Mutating an antibody Fv against a GIY-YIG domain-containing protein

The target was a GIY-YIG domain-containing protein from unclassified Chloroflexota: MQFFVYILLNPDNRFYIGQTSDLQLRLQRHNEGKVISTKSRRPWKLVYSEQFDTRSEAISRERQLKRLKSKKALQALVAQ

The starting Fv had a heavy chain (HC) and a light chain (LC), each numbered sequentially: VH: EVQLVESGGGLVQPGGSLRLSCAASEFTFSDYQMSWVRQAPGKGLEWVSVINVVGSAFYADSVKGRFTISRDNSKNTLYLQMNSLRAEDTGVYYCARNYLTNFDYWGQGTLVTVSS VL: DIQMTQSPSSLSASVGDRVTITCQASQDVYKFLNWYQQKPGKAPKLLIFDASKLHTGVPSRFSASGSGTDFTFTISSLQPEDIATYYCHQNNYLSGTFGQGTRLEIK

Folding the sequences together gives this model.
């Protein structure tokens, strides 16, 4: 079973970082307004993801990415 | 100016294999996600695969299990290993640099012909 | 997969004409719709991203609009160097899908 860390971008250049076992379903839930933290800033597109063999690896990586305080650091990761 | 130069195309029989290379220059290759996009003769564009800066790869359904994208950042080179080739894989294969899932720079392409 | 359908498949126009190409998505792609130009014998080039934003260095005669499933690309005054095939492209999920293309010729 594969696990993912992902980064979303909205038209106002805001980023969202999450983890999931199903990238396509999770993106759909964000855009359907079923995720409270992203509902008000829809729509979202998937701009970056990483694959992992375990959930604990994905959670650890998600925490690392969320510690990046600067938008510039996230832009560098997604090649901007 | 960003430069991307593909190589490794050629004529191959169905079921065969081919490895494409893309030499990158005039930008920091390791900072960018990279893609392959193909175009069948007289047809439109089809995204094939992407690899991100940490080596995670994603594929179009039409090539999953047959193609493998990879990169060597020390050589500024992107690769596409194509196995179990089919006639419908025939086309020009472009190396493209990703910019937030758009393709802002492209190579000139390399022709792959899968024919008996 | 999200299917992208362009209209017309081809057209001829005169220098100075206003040219309009449309793109329809089979599902909502929000504003994540882009336009590429491919001149004969050349690689594609990004013109417009996020439905309406011009890529760096693109002449102002190019514009686009739309959201959801219906999108429009316009050349306000056609120039001889605009001979090309134009593609729409959605990138909501992964690197997305392209339309079938619109071939533009100059009379």
């Amino acid at each position: 079973m594969q696990f993912f860390v992902y980064i979303l971008l909205n038209p106002d250049n805001r980023f969202y970082i999450g983890q999931t076992s199903d990238l396509q379903l999770r993106l759909q839930r964000h855009n359907e307004g079923k995720v409270i933290s992203t509902k008000s800033r829809r729509p979202w597109k998937l701009v970056y993801s990483e694959q992992f063999d375990t959930r604990s690896e994905a959670i650890s990586r998600e925490r690392q990415l969320k510690r990046l305080k600067s938008k510039k650091a996230l832009q560098a990761l997604v090649a901007q | 100016e960003v430069q991307l130069v593909e190589s490794g195309g050629g004529l191959v029989q169905p079921g065969g294999s081919l490895r494409l290379s893309c030499a990158a220059s005039e930008f920091t290759f390791s900072d960018y996600q990279m893609s392959w996009v193909r175009q069948a003769p007289g047809k439109g564009l089809e995204w094939v695969s992407v690899i991100n800066v940490v080596g995670s790869a994603f594929y179009a359904d039409s090539v999953k299990g047959r193609f493998t994208i990879s990169r060597d950042n020390s050589k500024n080179t992107l690769y596409l290993q194509m196995n179990s080739l089919r006639a419908e894989d025939t086309g020009v294969y472009y190396c493209a640099r990703n910019y937030l899932t758009n393709f802002d720079y492209w190579g000139q392409g390399t022709l792959v012909t899968v024919s008996s | 997969d999200i299917q992208m359908t362009q209209s017309p498949s081809s057209l001829s126009a005169s220098v100075g004409d206003r040219v309009t190409i449309t793109c329809q998505a089979s599902q909502d792609v929000y504003k994540f719709l882009n336009w590429y130009q491919q001149k004969p014998g050349k690689a594609p080039k990004l013109l417009i991203f996020d439905a309406s934003k011009l890529h760096t260095g693109v002449p102002s005669r190019f514009s686009a609009s739309g959201s959801g499933t219906d999108f429009t690309f316009t050349i306000s005054s056609l120039q001889p160097e605009d001979i090309a095939t134009y593609y729409c492209h959605q990138n909501n999920y992964l690197s997305g899908t392209f339309g079938q293309g619109t071939r533009l010729e100059i009379k």

All structures and changes in binding were predicted by computation, and none was confirmed by measurement.

In step 1, what HC Y32H and LC F32K did to predicted binding, relative to the starting design, was reduce it sharply. HC Y32 had rested against target A79, and LC F32 against target P11, P43, W44 and K45. The variant could not be placed reliably, so its contacts were unknown. Trading a nonpolar ring for a positive charge beside target K45 was a plausible cause, although the histidine may have contributed. Neither mutation was kept.

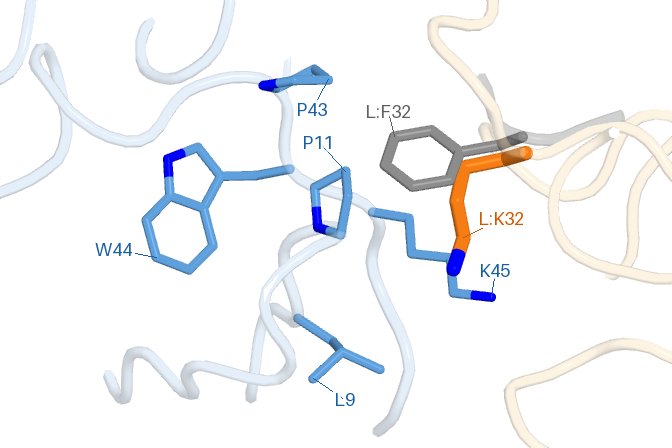
LC F32K is overlaid on the earlier pose near target P11, P43, W44 and K45, with the old side chain gray, the new one orange and target residues blue. Throughout, dashed lines are the polar contacts of just the one model drawn; some don't hold up in repeat predictions, and the text doesn't count them.

In step 2, the predicted outcome of HC N52D, V53D and T101M was a loss of binding. HC N52 had lain against target Y48 and hydrogen-bonded to the backbone of target S49. Aspartate did neither, and brought a negative charge close to target E50, suggesting repulsion. HC D53 only grazed target Y48, while HC M101 retained the contact with target V47. The starting design remained the best so far.

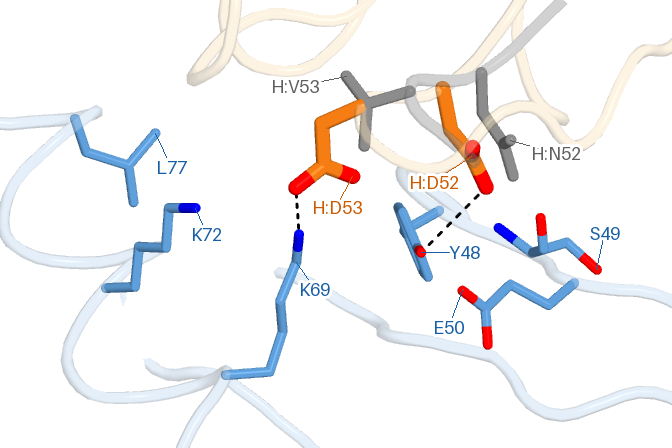
HC N52D and V53D are shown with target Y48, S49, E50 and L77.

Engineered into the starting design in step 3, LC Y30A was predicted to loosen binding greatly. The tyrosine had lain against target N31 and P43, and without it no dependable model of the complex emerged. Aromatic rings often stack well on proline, and a methyl group probably could not cover the same surface. The mutation was discarded.

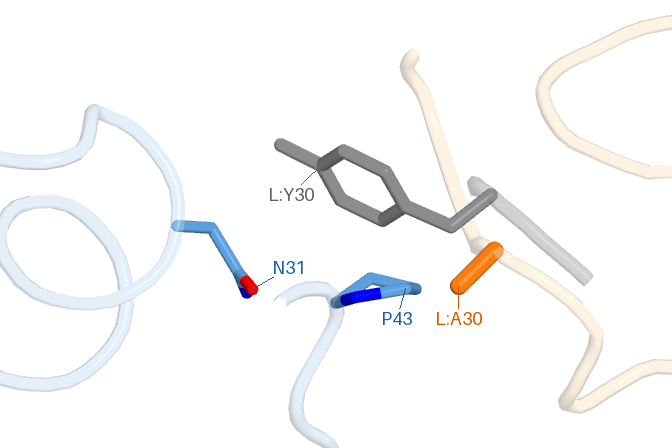
LC Y30A is overlaid on the earlier pose beside target N31 and P43.

For HC T101Y, in step 4, the computation gave tighter binding. Threonine had touched target V47, whereas tyrosine reached both L46 and V47 on the same target strand. The larger side chain probably buried more of this nonpolar stretch. This variant became the best design so far.

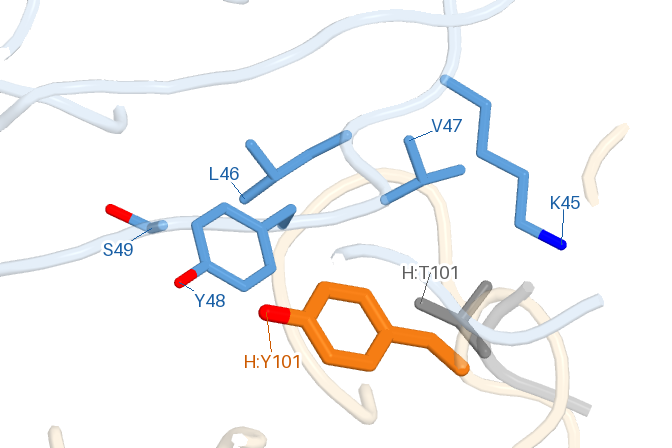
HC T101Y is shown beside target residues K45 to S49.

In step 5, what HC N98D and LC N92L did to predicted binding, relative to the best design so far, was reduce it. HC N98 had brushed target A79, while aspartate made no lasting contact. LC L92 gave up the asparagine's hydrogen bond to the backbone of target W44 and met target L27 instead, keeping its main-chain bond to target L46. Elsewhere, HC Q33 lost its hydrogen bond to the backbone of target V47. The effects of the two mutations could not be separated, and both were set aside.

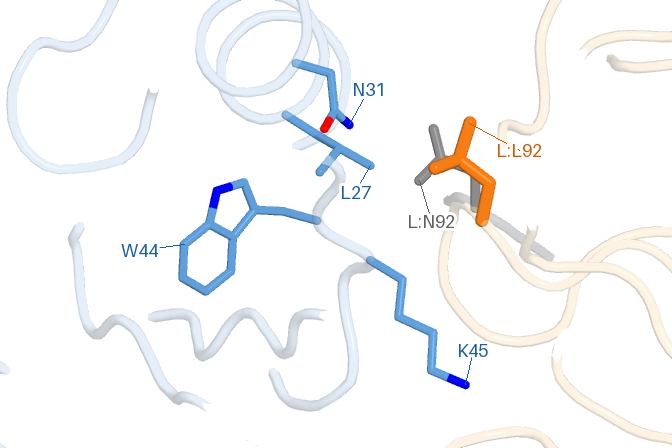
LC N92L is shown with target L27, N31, W44 and K45.

In step 6, the modelled outcome of HC N52S with LC F32E and D50Q was a large loss of binding. HC N52 had engaged target Y48 and S49, LC F32 had covered target P43, W44 and K45, and LC D50 had formed a salt bridge with that lysine. The variant's position on the target was uncertain. Disturbing a hydrogen bond, an aromatic contact and a charge pair together may have been too much, and none of the mutations was retained.

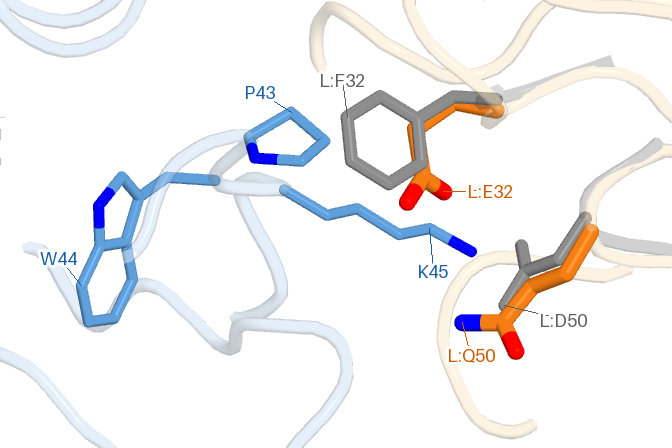
LC F32E and D50Q are overlaid on the earlier pose near target P43, W44 and K45.

Engineered into the best design so far in step 7, HC Y32W and LC N92L were predicted to tighten binding. The broader tryptophan ring kept the contact with target A79 and extended to Q80. LC L92 again exchanged a hydrogen bond to target W44 for nonpolar contact with target L27, and HC L100 lost its backbone hydrogen bond to target K45. Because the leucine had also appeared in the weaker variant of step 5, the tryptophan was a plausible source of the gain, but neither was tested alone. Both were carried forward.

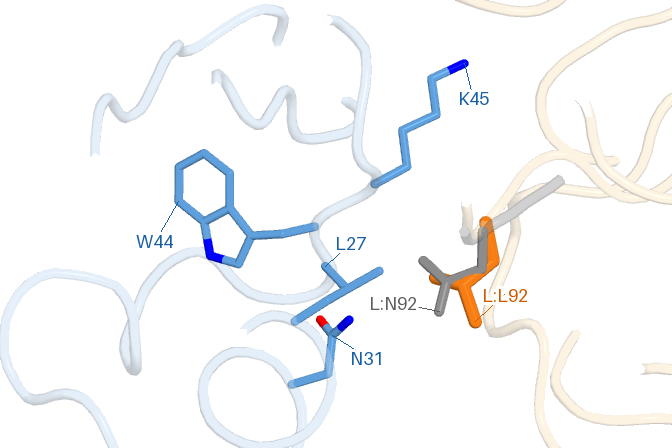
LC N92L is drawn among target L27, N31, W44 and K45.

For HC W32F, V53T and N98D, in step 8, the computation gave much weaker binding. Where tryptophan had covered target A79 and Q80, phenylalanine only skimmed A79. HC V53 had scarcely reached the target, but threonine hydrogen-bonded to the backbone of target L77 and touched A79. HC residue 98 made no stable contact in either form. Although HC L100 regained its bond to target K45, HC D31 lost contact with target Q80, and HC Q33 lost its bonds to the backbones of target V47 and V78. These losses may have outweighed the gains, and the variant was dropped.

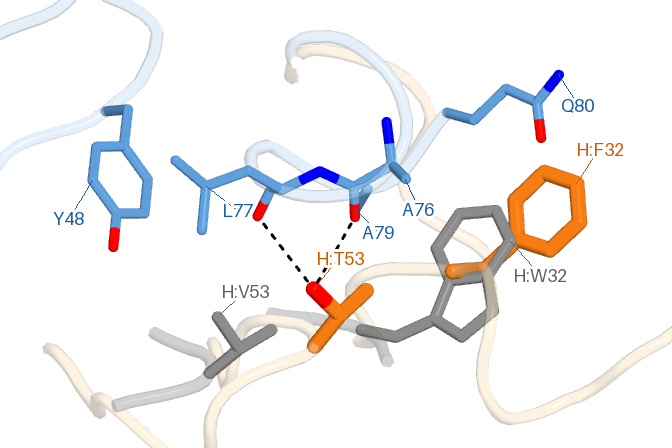
HC V53T and W32F are shown with target Y48, L77, A79 and Q80.

In step 9, what LC Y30K did to predicted binding was reduce it severely. No reliable complex was obtained to show what replaced the tyrosine's contacts with target N31 and P43. Neither small alanine nor long, charged lysine had substituted for tyrosine, which suggested that this target surface favored a flat ring. LC Y30 was retained.

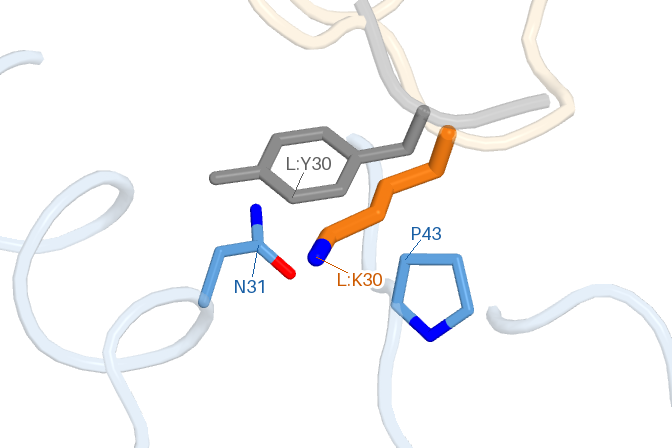
LC Y30K is overlaid on the earlier pose beside target N31 and P43.

In step 10, the predicted outcome of HC Q33N and F58H was a loss of binding. Glutamine had hydrogen-bonded to the backbones of target V47 and V78, while asparagine, one methylene shorter, simply leaned on target A79. Histidine formed a hydrogen bond to target S49 in place of the phenylalanine's packing against target F4, S49 and Q51. HC D31, A57 and Y99 also lost contacts, with target Q80, Q51 and A79 respectively. Shorter reach and a more polar ring were both possible causes, and neither mutation was adopted.

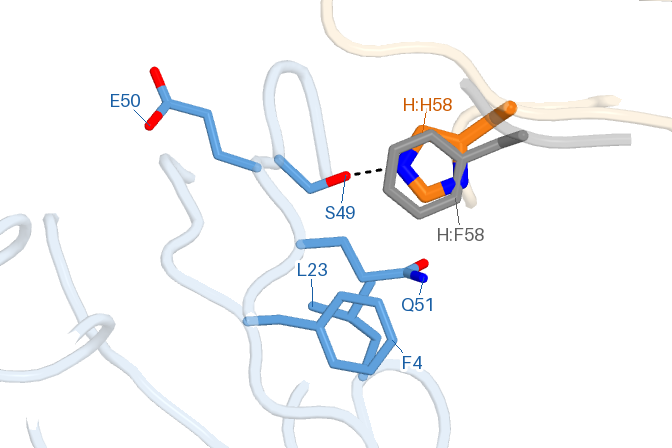
HC F58H is shown with target F4, S49, E50 and Q51.

Engineered into the best design so far in step 11, HC Y101L and LC F32L were expected to loosen binding greatly. HC L101 kept target V47 but no longer reached L46. LC L32 touched only target K45, whereas phenylalanine had also covered P11, P43 and W44. The salt bridge from LC D50 to target K45 disappeared, although HC L100 recovered its bond to that residue. Nonpolar character alone apparently could not replace the shape of one or both rings, and the variant was rejected.

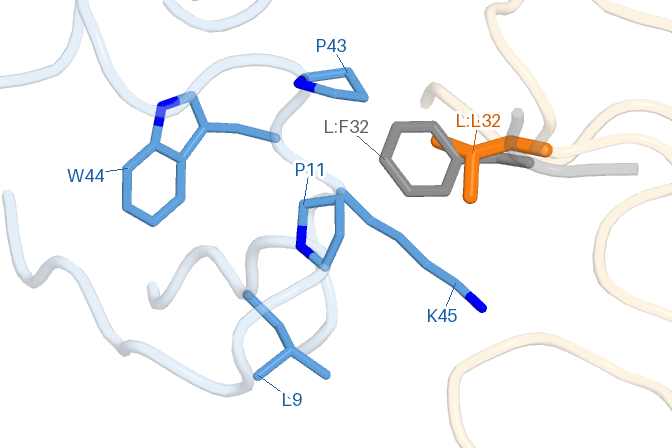
LC F32L is shown with target P11, P43, W44 and K45.

For HC W32L and V54E, in step 12, the computation gave far weaker binding. Leucine kept target Q80 but lost A79. HC V54 had rested against target E50, and glutamate did so too, forming a salt bridge with target R61 but placing like charges together. HC A57 and F58 lost their contacts with target Q51, and HC Y101 lost target L46. Repulsion and reduced packing probably outweighed the new salt bridge. Neither mutation was kept.

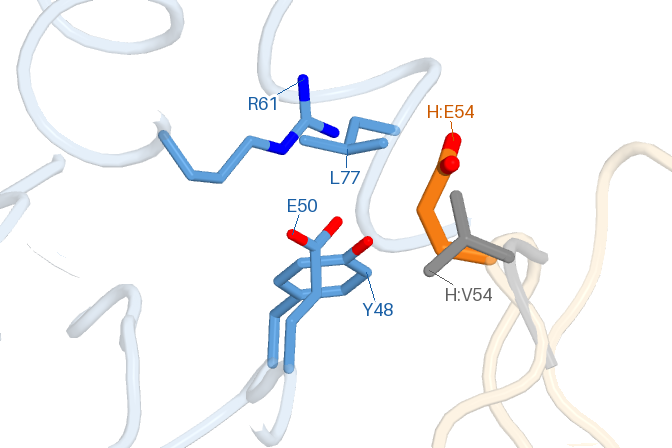
HC V54E is shown with target Y48, E50, R61 and L77.

In step 13, what HC D31Y, W32H and A57Y did to modelled binding was reduce it. HC D31 had sat against target Q80, while tyrosine made only glancing contact with target A76 and Q80. Histidine retained target Q80 but lost A79, again suggesting that smaller side chains could not span both as tryptophan did. HC Y57 preserved the hydrogen bond to target Q51, which came from the binder's backbone. The best design so far was unchanged.

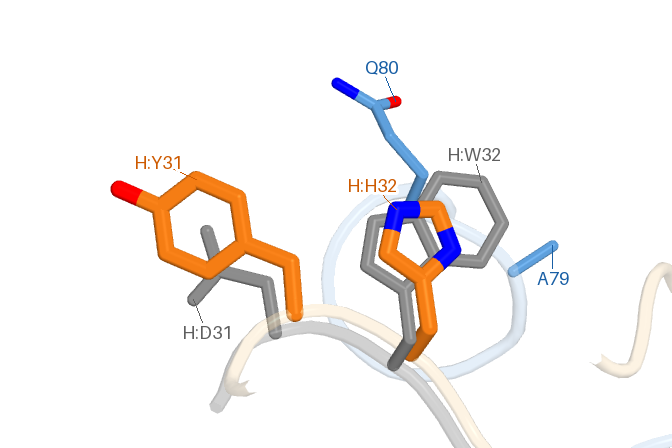
HC W32H and D31Y are shown with target A79 and Q80.

In step 14, the predicted outcome of LC N91Q and Y93Q was a large loss of binding. LC N91 had only brushed target K45 and L46, but LC Y93 had nestled against target L23, Q24 and L27 on a helix and L46 on a strand. The variant had no well-defined placement. Removing the ring from this leucine-rich patch was the likelier cause, though it was not isolated. Both mutations were discarded.

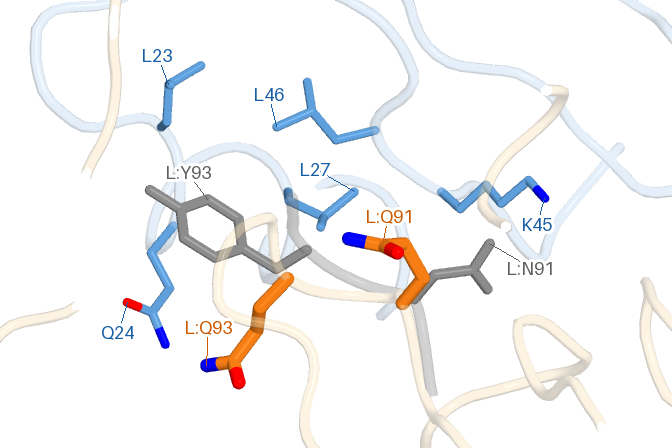
LC Y93Q and N91Q are overlaid on the earlier pose near target L23, Q24, L27 and L46.

Engineered into the best design so far in step 15, HC V53T, N98D and Y101T were predicted to tighten binding. HC T53, similar in size to valine but bearing a hydroxyl, again bonded to the backbone of target L77. The restored HC T101 gave up target L46, kept V47 and hydrogen-bonded to K45. HC L100 regained its backbone bond to target K45, while LC D50 lost its salt bridge and HC Q33 its bond to target V78. HC residue 98 still made no lasting contact, leaving its role unexplained. HC V53T and N98D had also appeared in step 8, so the different result pointed to keeping HC W32, restoring HC T101, or both. All three mutations were carried forward.

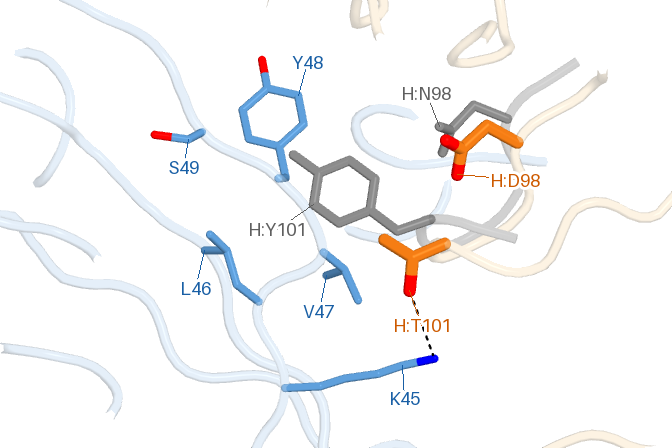
HC Y101T and N98D are shown beside target residues K45 to S49.

For HC V54L and A57G with LC F32M, in step 16, the computation gave weaker binding. HC residue 54 shifted from target E50 to L77. HC G57 lost the backbone hydrogen bond to target Q51, perhaps because glycine made the loop more flexible. Methionine kept target P43, W44 and K45 but missed P11, and LC K53 lost its hydrogen bond to that proline's backbone. HC L100 also lost target V78. A restored bond from HC Q33 to target V78 and a new contact between HC F58 and target E50 apparently did not compensate, and the variant was dropped.

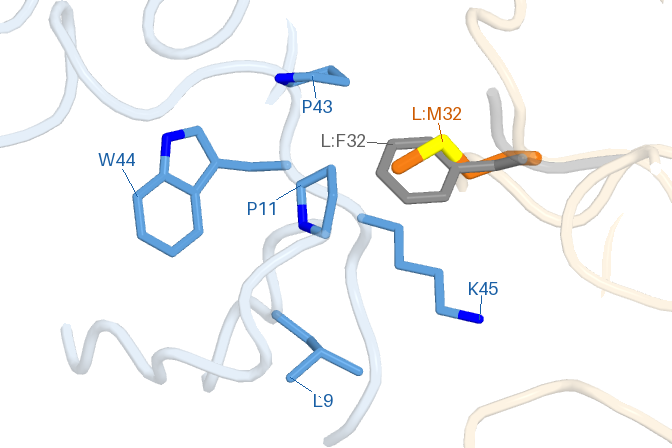
LC F32M is shown with target P11, P43, W44 and K45.

The best design overall came from step 15 and was predicted to bind far better than the start. It differed by HC Y32W, V53T and N98D and LC N92L: VH: EVQLVESGGGLVQPGGSLRLSCAASEFTFSDWQMSWVRQAPGKGLEWVSVINTVGSAFYADSVKGRFTISRDNSKNTLYLQMNSLRAEDTGVYYCARDYLTNFDYWGQGTLVTVSS VL: DIQMTQSPSSLSASVGDRVTITCQASQDVYKFLNWYQQKPGKAPKLLIFDASKLHTGVPSRFSASGSGTDFTFTISSLQPEDIATYYCHQNLYLSGTFGQGTRLEIK

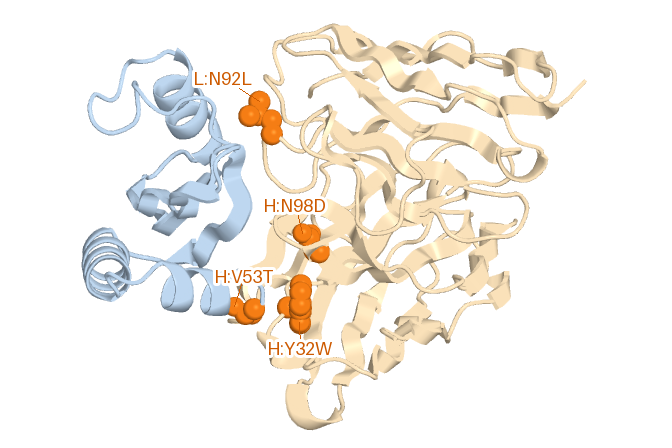
The whole final complex is shown with the target pale blue, the binder pale orange and the side chains that differ from the start as orange spheres.

The predictions favored a binder that hydrogen-bonded along the target strand from K45 to Q51 and surrounded it with aromatic side chains. HC Q33, N52 and T101 supplied bonds, as did the backbones of HC A57, HC L100 and LC L92, while the HC L100 side chain covered target L9, V47 and V78. The favored rings were LC Y30 on target N31 and P43, LC F32 among target P11, P43, W44 and K45, LC Y93 on the leucine-rich patch, HC F58 by target F4, and HC W32 across target A79 and Q80. Of these, only LC Y30 was tested by single mutations. The best combination also had a small hydroxyl side chain at HC 53 and leucine at LC 92. The preference at HC 101 was less settled, since tyrosine helped alone but threonine served in the best design.

The predictions disfavored variants that replaced those five rings with smaller, flexible or charged side chains, placed acids at HC 52 or 54 beside target E50, shortened HC Q33, or put glycine at HC 57. A new hydrogen bond or salt bridge was not enough in variants that also gave up the packing of those rings.